# A two-helix minibinder against a Paludibaculum recombinase domain-containing protein

The surface that the binder covers on its target, a recombinase domain-containing protein from Paludibaculum, is built mostly from helices. Phenylalanine, leucine, isoleucine and proline give it a largely nonpolar character, interspersed with polar and charged groups.

Target sequence: MGKSERVREVLTGPLTPGELDRRAAEGWHPVAVEWERLVDPAADWRPPVQEVPYGLRVAADNKHLEEHPEEVEIMLGILEGIVEDRPMSRIADELNRRGFRMRTDEAWTQSGVFELLPRLIDFSPRLFKREEWIERRRKLRHAAV

Starting binder, 63 residues: SKEEIKREAKEVPKLFDILDKAIEEIKKNDGDSEIGKILIKLYKKIKKSIDIEFVLKLLAKLQ

Backbone model:
């Protein structure tokens, strides 16, 4: 929901930085935000941590993302297994043996590894340039990667 | 399981499209660089790994 003046504006699309700037120039400032989401009761709704890209975590300041060291190590392990031509089920078993778990706190499975592949592909240029990966690659078989 | 195979079958074409586009972009922009060549090899290896895994699951289902 003055002395001061208040207006309520229904959004017809995403609120743009340009619209915010225009309102500020007119002397407005926001006093409340109302959020709405559709809830599918049949959907398996997950906590907000699932909205964070794998390999990243919310920093202590709650304002930016930083690398998640354990998740990066998991992605490096999957990358190594793929380079060594290991089946995804064996990669999952090796992750479990090292004490790693999925974000759901379940053991790694072949399907879990498979489902991480889009993120691994997107993140791989960053992983590949890491000094830890360069060192591991030098110790691996001469199969290039 | 049957649901897993159906879900993965829907995702495989999307992954291949992502990989093919990533390979094509590297070939255009970084195709001659050492890192570009290595990333192309990596993405081709990921494609092959997905293809083999899916075929094995399909064969196991037909048993």
């Amino acid at each position: 929901m003055g002395k001061s003046e208040r207006v309520r504006e229904v959004l017809t699309g995403p609120l743009t930085p340009g619209e915010l700037d225009r309102r500020a120039a007119e002397g407005w400032h926001p006093v409340a935000v109302e959020w709405e989401r559709l809830v599918d009761p049949a959907a398996d709704w997950r906590p907000p941590v699932q909205e964070v890209p794998y390999g990243l975590r919310v920093a202590a300041d709650n304002k930016h993302l930083e690398e998640h060291p354990e998740e990066v190590e998991i992605m490096l392990g999957i990358l190594e297994g793929i380079v060594e031509d290991r089946p995804m089920s064996r990669i999952a078993d090796e992750l479990n043996r090292r004490g790693f778990r999925m974000r759901t706190d379940e053991a790694w499975t072949q399907s879990g590894v498979f489902e991480l592949l889009p993120r691994l592909i997107d993140f791989s240029p960053r992983l590949f340039k890491r000094e830890e990966w360069i060192e591991r690659r030098r110790k691996l078989r001469h199969a290039a990667v | 399981s049957k649901e897993e195979i159906k879900r993965e079958a829907k995702e495989v074409p999307k992954l291949f499209d992502i990989l093919d586009k990533a390979i094509e972009e590297i070939k255009k922009n970084d195709g001659d660089s050492e890192i570009g060549k290595i990333l192309i090899k990596l993405y081709k290896k990921i494609k092959k790994s997905i293809d083999i895994e899916f075929v094995l699951k399909l064969l196991a289902k037909l048993q």

The binder's first helix lays V12, L15, I18 and L19 along target F114, P118 and I121. Its second helix reaches from target F128, past I82 and V83, to M88 and Q110. Throughout, residues numbered up to 63 are the binder's, and higher numbers are the target's.

All structures and effects on binding are computed predictions, not measurements. Each mutant is made from the incumbent, the best design so far, and compared with it.

## Y43E

With Y43E in place, predicted binding is far weaker than for the starting design. Y43, in the second helix, rests against target I121 and hydrogen-bonds to S124, whereas the mutant cannot be placed reliably on the target. Glutamate probably suits this site poorly because it removes the ring and brings a charge beside a nonpolar side chain.

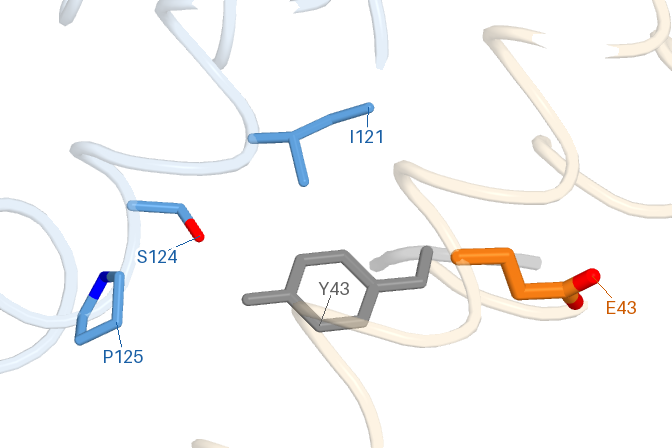
Y43E near target I121, S124 and P125, with the old side chain gray, the new one orange and target residues blue. These views use one predicted model apiece and draw its polar contacts as dashes; the discussion ignores those that don't recur across predictions.

## V12W

V12W versus the incumbent: far weaker in prediction. The compact valine of the first helix sits against target F114. With tryptophan no dependable binding geometry emerges, so it is only an inference that the indole is too large for the space.

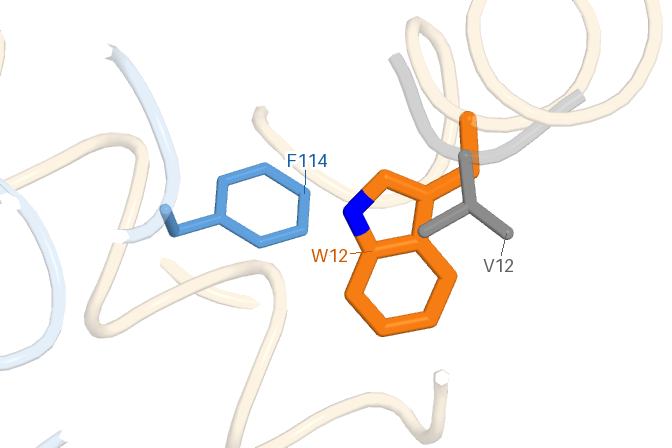
V12W beside target F114, with the mutant laid onto the earlier design's pose.

## R7K and L39A

The computed verdict on R7K with L39A is a large setback. R7 forms a salt bridge with target E115, and L39 covers target P125 and F128. Lysine keeps the charge but alters its geometry, while alanine gives up most of the nonpolar side chain. The mutant's placement is uncertain, and either mutation could be responsible.

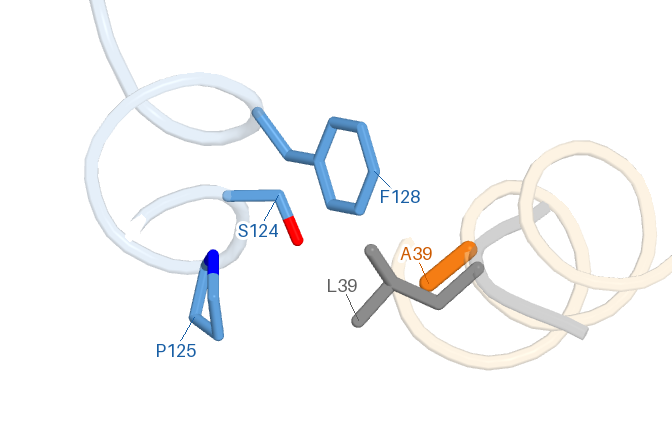
L39A with target S124, P125 and F128.

## Y43H

Should the binder carry Y43H, its affinity is expected to fall sharply. Tyrosine's contacts with target I121 and S124 again give way to a complex too uncertain to interpret. Histidine is aromatic but smaller and more polar, which suggests that a ring alone is not enough.

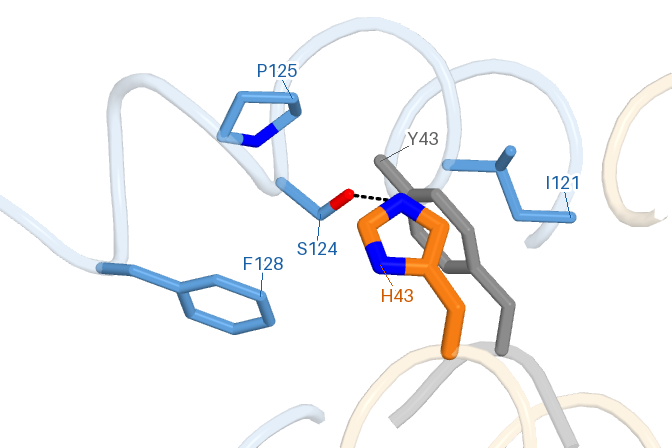
Y43H among target I121, S124, P125 and F128.

## D51K

Swapping in D51K is predicted to make a far stronger binder, and this mutant becomes the incumbent. Neither aspartate nor lysine at this second-helix position touches the target consistently. Elsewhere, E34 gains a salt bridge to target R141, and I38 and L42 meet target L140, while L42 leaves V145 and Y43 loses its hydrogen bond to S124.

No direct contact explains the gain. Reversing the charge may change the binder's overall electrostatics or the seating of its helix.

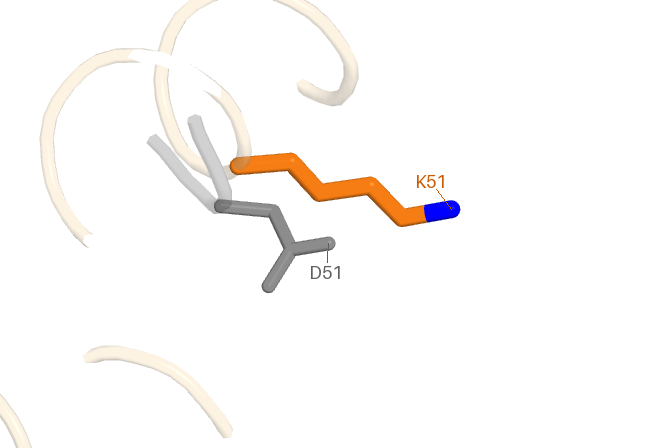
D51K, with no target residue close enough to be drawn.

## I18K

I18K is flagged as probably tighter than the incumbent in the model, and it is carried forward with D51K. Isoleucine, in the first helix, contacts target I121. Lysine keeps that contact, adds P118 and forms a salt bridge with target D122, although L42 parts from target F128. The likely advantage is that lysine's methylene chain can lie on nonpolar surface while its amine reaches a neighboring acid.

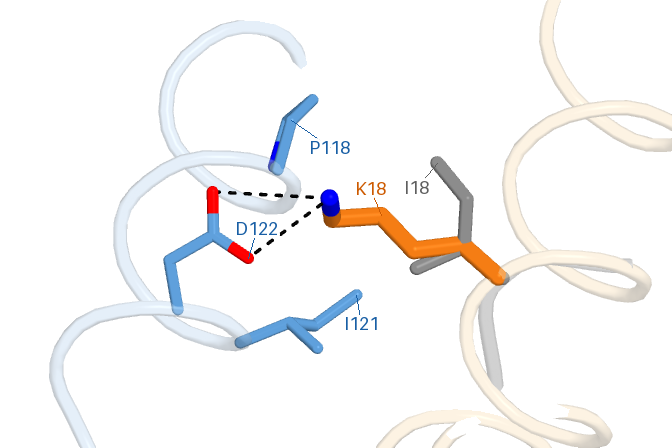
I18K with target P118, I121 and D122.

## I35E and E53D

With I35E and E53D in place, modelled binding is stronger than for the incumbent, and both second-helix mutations are kept. I35 only grazes target K129, whereas E35 lies against F128. D53 retains glutamate's contacts with target M88 and Q110 and adds a hydrogen bond to Q110, perhaps because the shorter chain positions its carboxylate better.

In addition, L42 trades target L79 for W133, Y43 settles against S124, and S49 meets I82. Neither mutation is tested alone, so the credit cannot be divided.

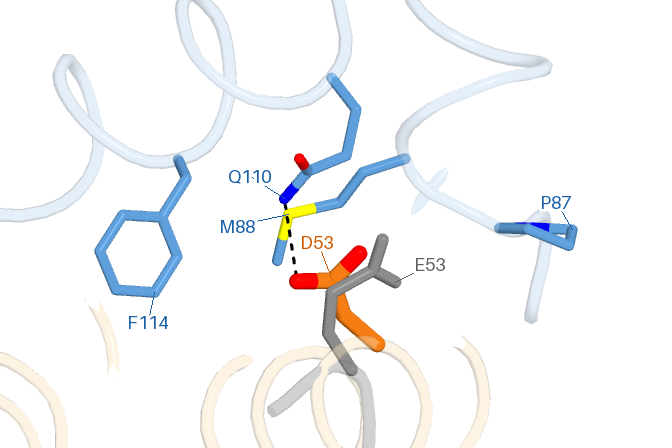
E53D with target P87, M88, Q110 and F114.

## L15W

L15W versus the incumbent: far weaker predicted binding. Tryptophan touches the same target residues as leucine, F114, L117 and P118, but E8 loses its hydrogen bond to target Q110 and E11 loses contact with F114. The larger ring plausibly disturbs the fit of the first helix at its neighbors' expense.

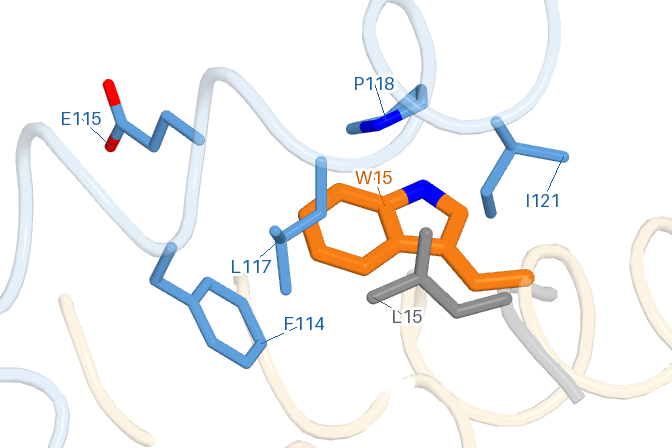
L15W against target F114, L117 and P118.

## Y43G

Y43G amounts to a large predicted setback. In the incumbent, tyrosine lies against target I121 and S124 and hydrogen-bonds to the I121 backbone. Glycine makes no lasting contact. L42 also shifts from target W133 to L79, and K45 loses its bond to the V83 backbone. Removing the ring probably leaves a gap, and glycine may loosen the helix too.

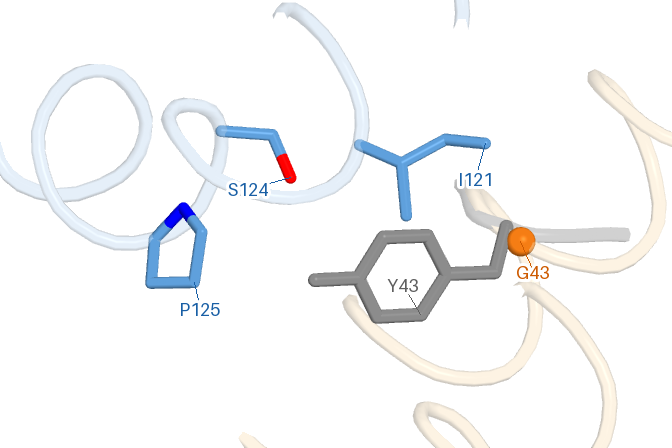
Y43G near target I121, S124 and P125.

## Y43W

Should the binder carry Y43W, its computed affinity falls, though not steeply. Tryptophan still touches target I121 but lacks the backbone hydrogen bond and the S124 contact. L39 loses target P125, and L42 moves from W133 to L79. A large aromatic group seems to replace part of tyrosine's packing without reproducing its shape or the placement of its hydroxyl, and Y43 stays.

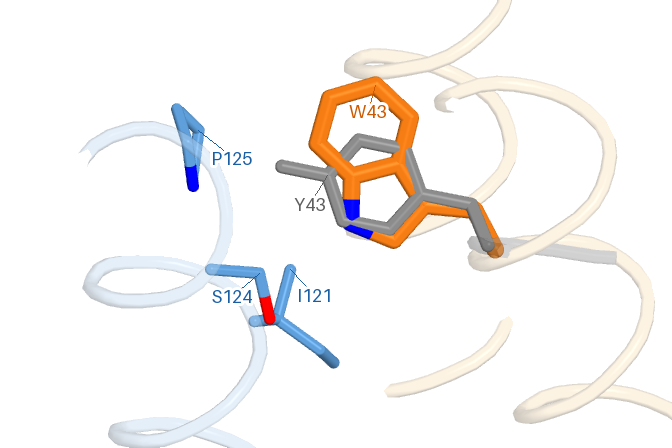
Y43W beside target I121, S124 and P125.

## E4D

Swapping in E4D leaves a binder predicted to be about equally good, so the incumbent stands. E4, early in the first helix, hydrogen-bonds to target S111, which the shorter aspartate scarcely reaches. This bond appears to contribute little, as is common where water can compete for polar groups.

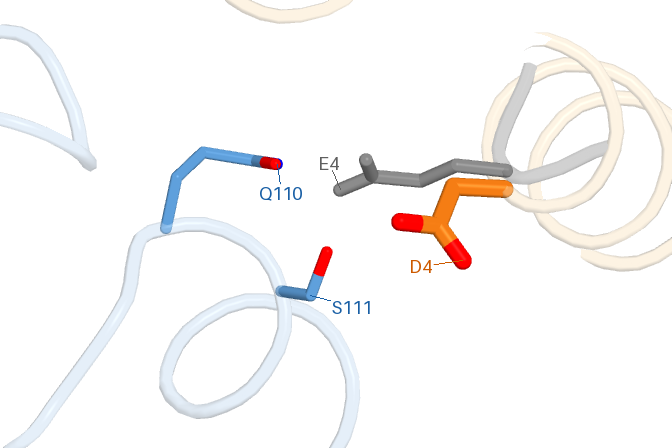
E4D near target Q110 and S111.

## E34M

The prediction flags E34M as probably indistinguishable from the incumbent, and it is not adopted. In this background both glutamate and methionine simply lean on target R141, and the mutant adds a contact between L42 and target L79. A negative charge at position 34 therefore seems dispensable.

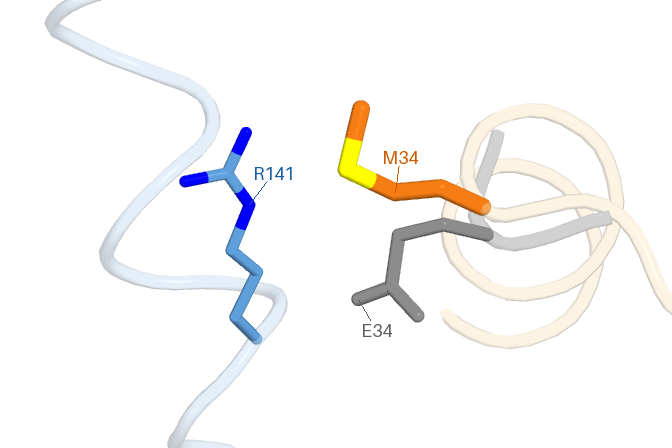
E34M beside target R141.

## K41F

With K41F in place, predicted binding is about the same, and lysine is retained. K41 hydrogen-bonds to the target backbone at L140, R141 and A143 and touches L140 and V145. Phenylalanine instead lies against target V83, A143 and A144, while L42 loses W133. New nonpolar contact near the end of the target chain may offset the lost bonds.

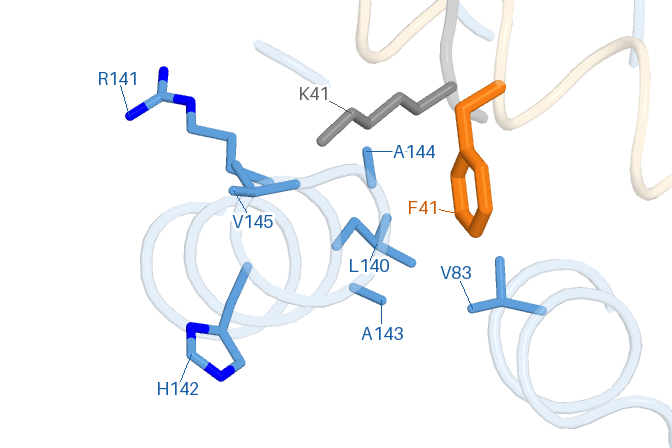
K41F with target V83 and the stretch from L140 to V145.

## K45S

K45S versus the incumbent: equivalent in the model, and not carried forward. Lysine forms a salt bridge with target D85 and a hydrogen bond to the V83 backbone. Serine merely brushes target I82 and V145, and L42 picks up L79. The loss may be cushioned by binder K48, which also pairs with D85 in the incumbent.

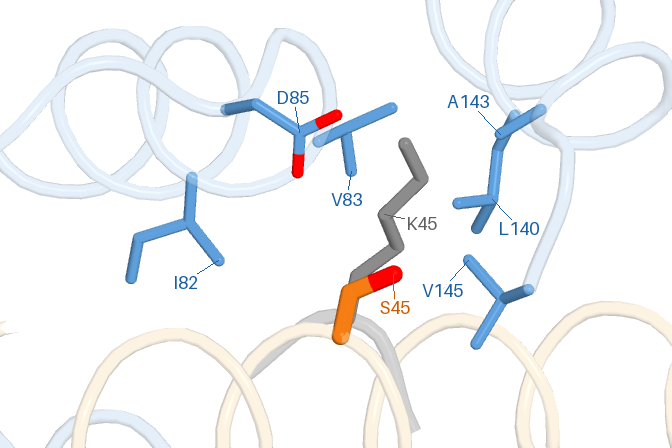
K45S near target I82, V83, D85 and V145.

## L39N and I52E

Taken together, L39N and I52E are predicted to be a neutral change, and neither is kept. Asparagine preserves leucine's contact with target F128 but loses P125, while position 52 has no regular partner on the target before or after.

E35 gains a salt bridge to target R137, L42 takes up contact with F128 as I38 loses it, and Y43 moves its hydrogen bond from the I121 backbone to S124. E8 loses its bond to target Q110. These changes may cancel, and the separate effect of each mutation is unknown.

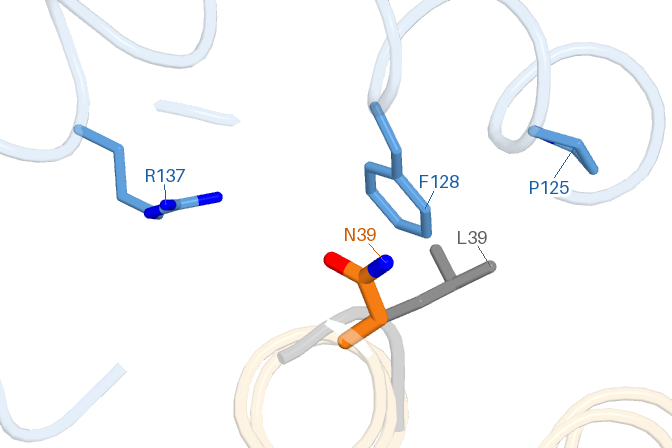
L39N with target P125, F128 and R137.

## I38M

Should the binder carry I38M, its affinity is expected to hold steady, which leaves the incumbent in place. Isoleucine touches target F128, R137, L140 and R141. Methionine keeps only F128 and R137, and L42 exchanges W133 for L79. A flexible nonpolar chain apparently preserves enough of the packing.

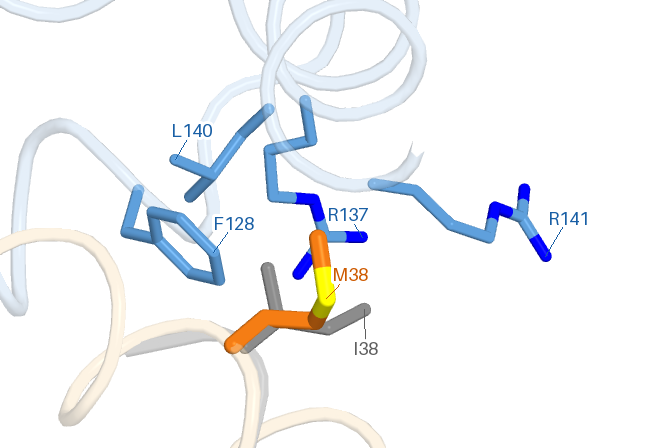
I38M among target F128, R137, L140 and R141.

## E34F and E35N

Swapping in E34F and E35N gives about the same computed affinity, and the pair is not adopted. Position 34 still rests on target R141, and position 35 on F128. Both contacts survive the removal of the charges, suggesting that this part of the second helix accepts varied chemistry.

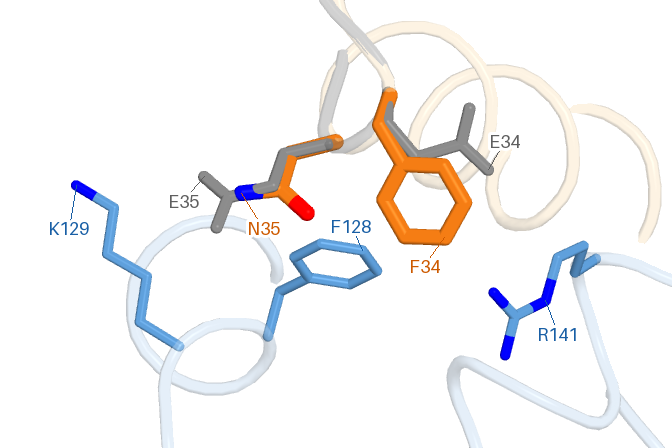
E34F and E35N with target F128, K129 and R141.

## The resulting design

The best design overall carries I18K, I35E, D51K and E53D. It is predicted to bind far better than the starting design, with a confidently modelled interface.

Final sequence: SKEEIKREAKEVPKLFDKLDKAIEEIKKNDGDSEEGKILIKLYKKIKKSIKIDFVLKLLAKLQ

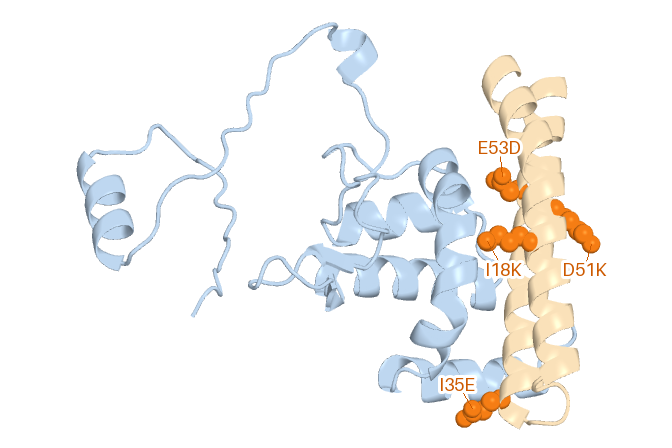
The whole final complex, with the target pale blue, the binder pale orange and the side chains that differ from the start as orange spheres.

## What this target wants from a binder

The predictions favor side chains of fitting size along the target surface from F114 to S124: valine at binder position 12, leucine at 15 and tyrosine at 43, with its ring against target I121 and its hydroxyl able to hydrogen-bond nearby. They also favor lysine at 18, reaching target D122, and lysine at 51, whose large benefit appears indirect. E35 and D53 are favored as a pair, meeting target F128 and Q110 respectively.

Binder positions 4, 34, 38, 41 and 45 tolerate the replacements tried, even where polar bonds disappear. The predictions argue against tryptophan at 12 or 15, against glutamate, histidine, glycine or, less severely, tryptophan at 43, and against combining R7K with L39A.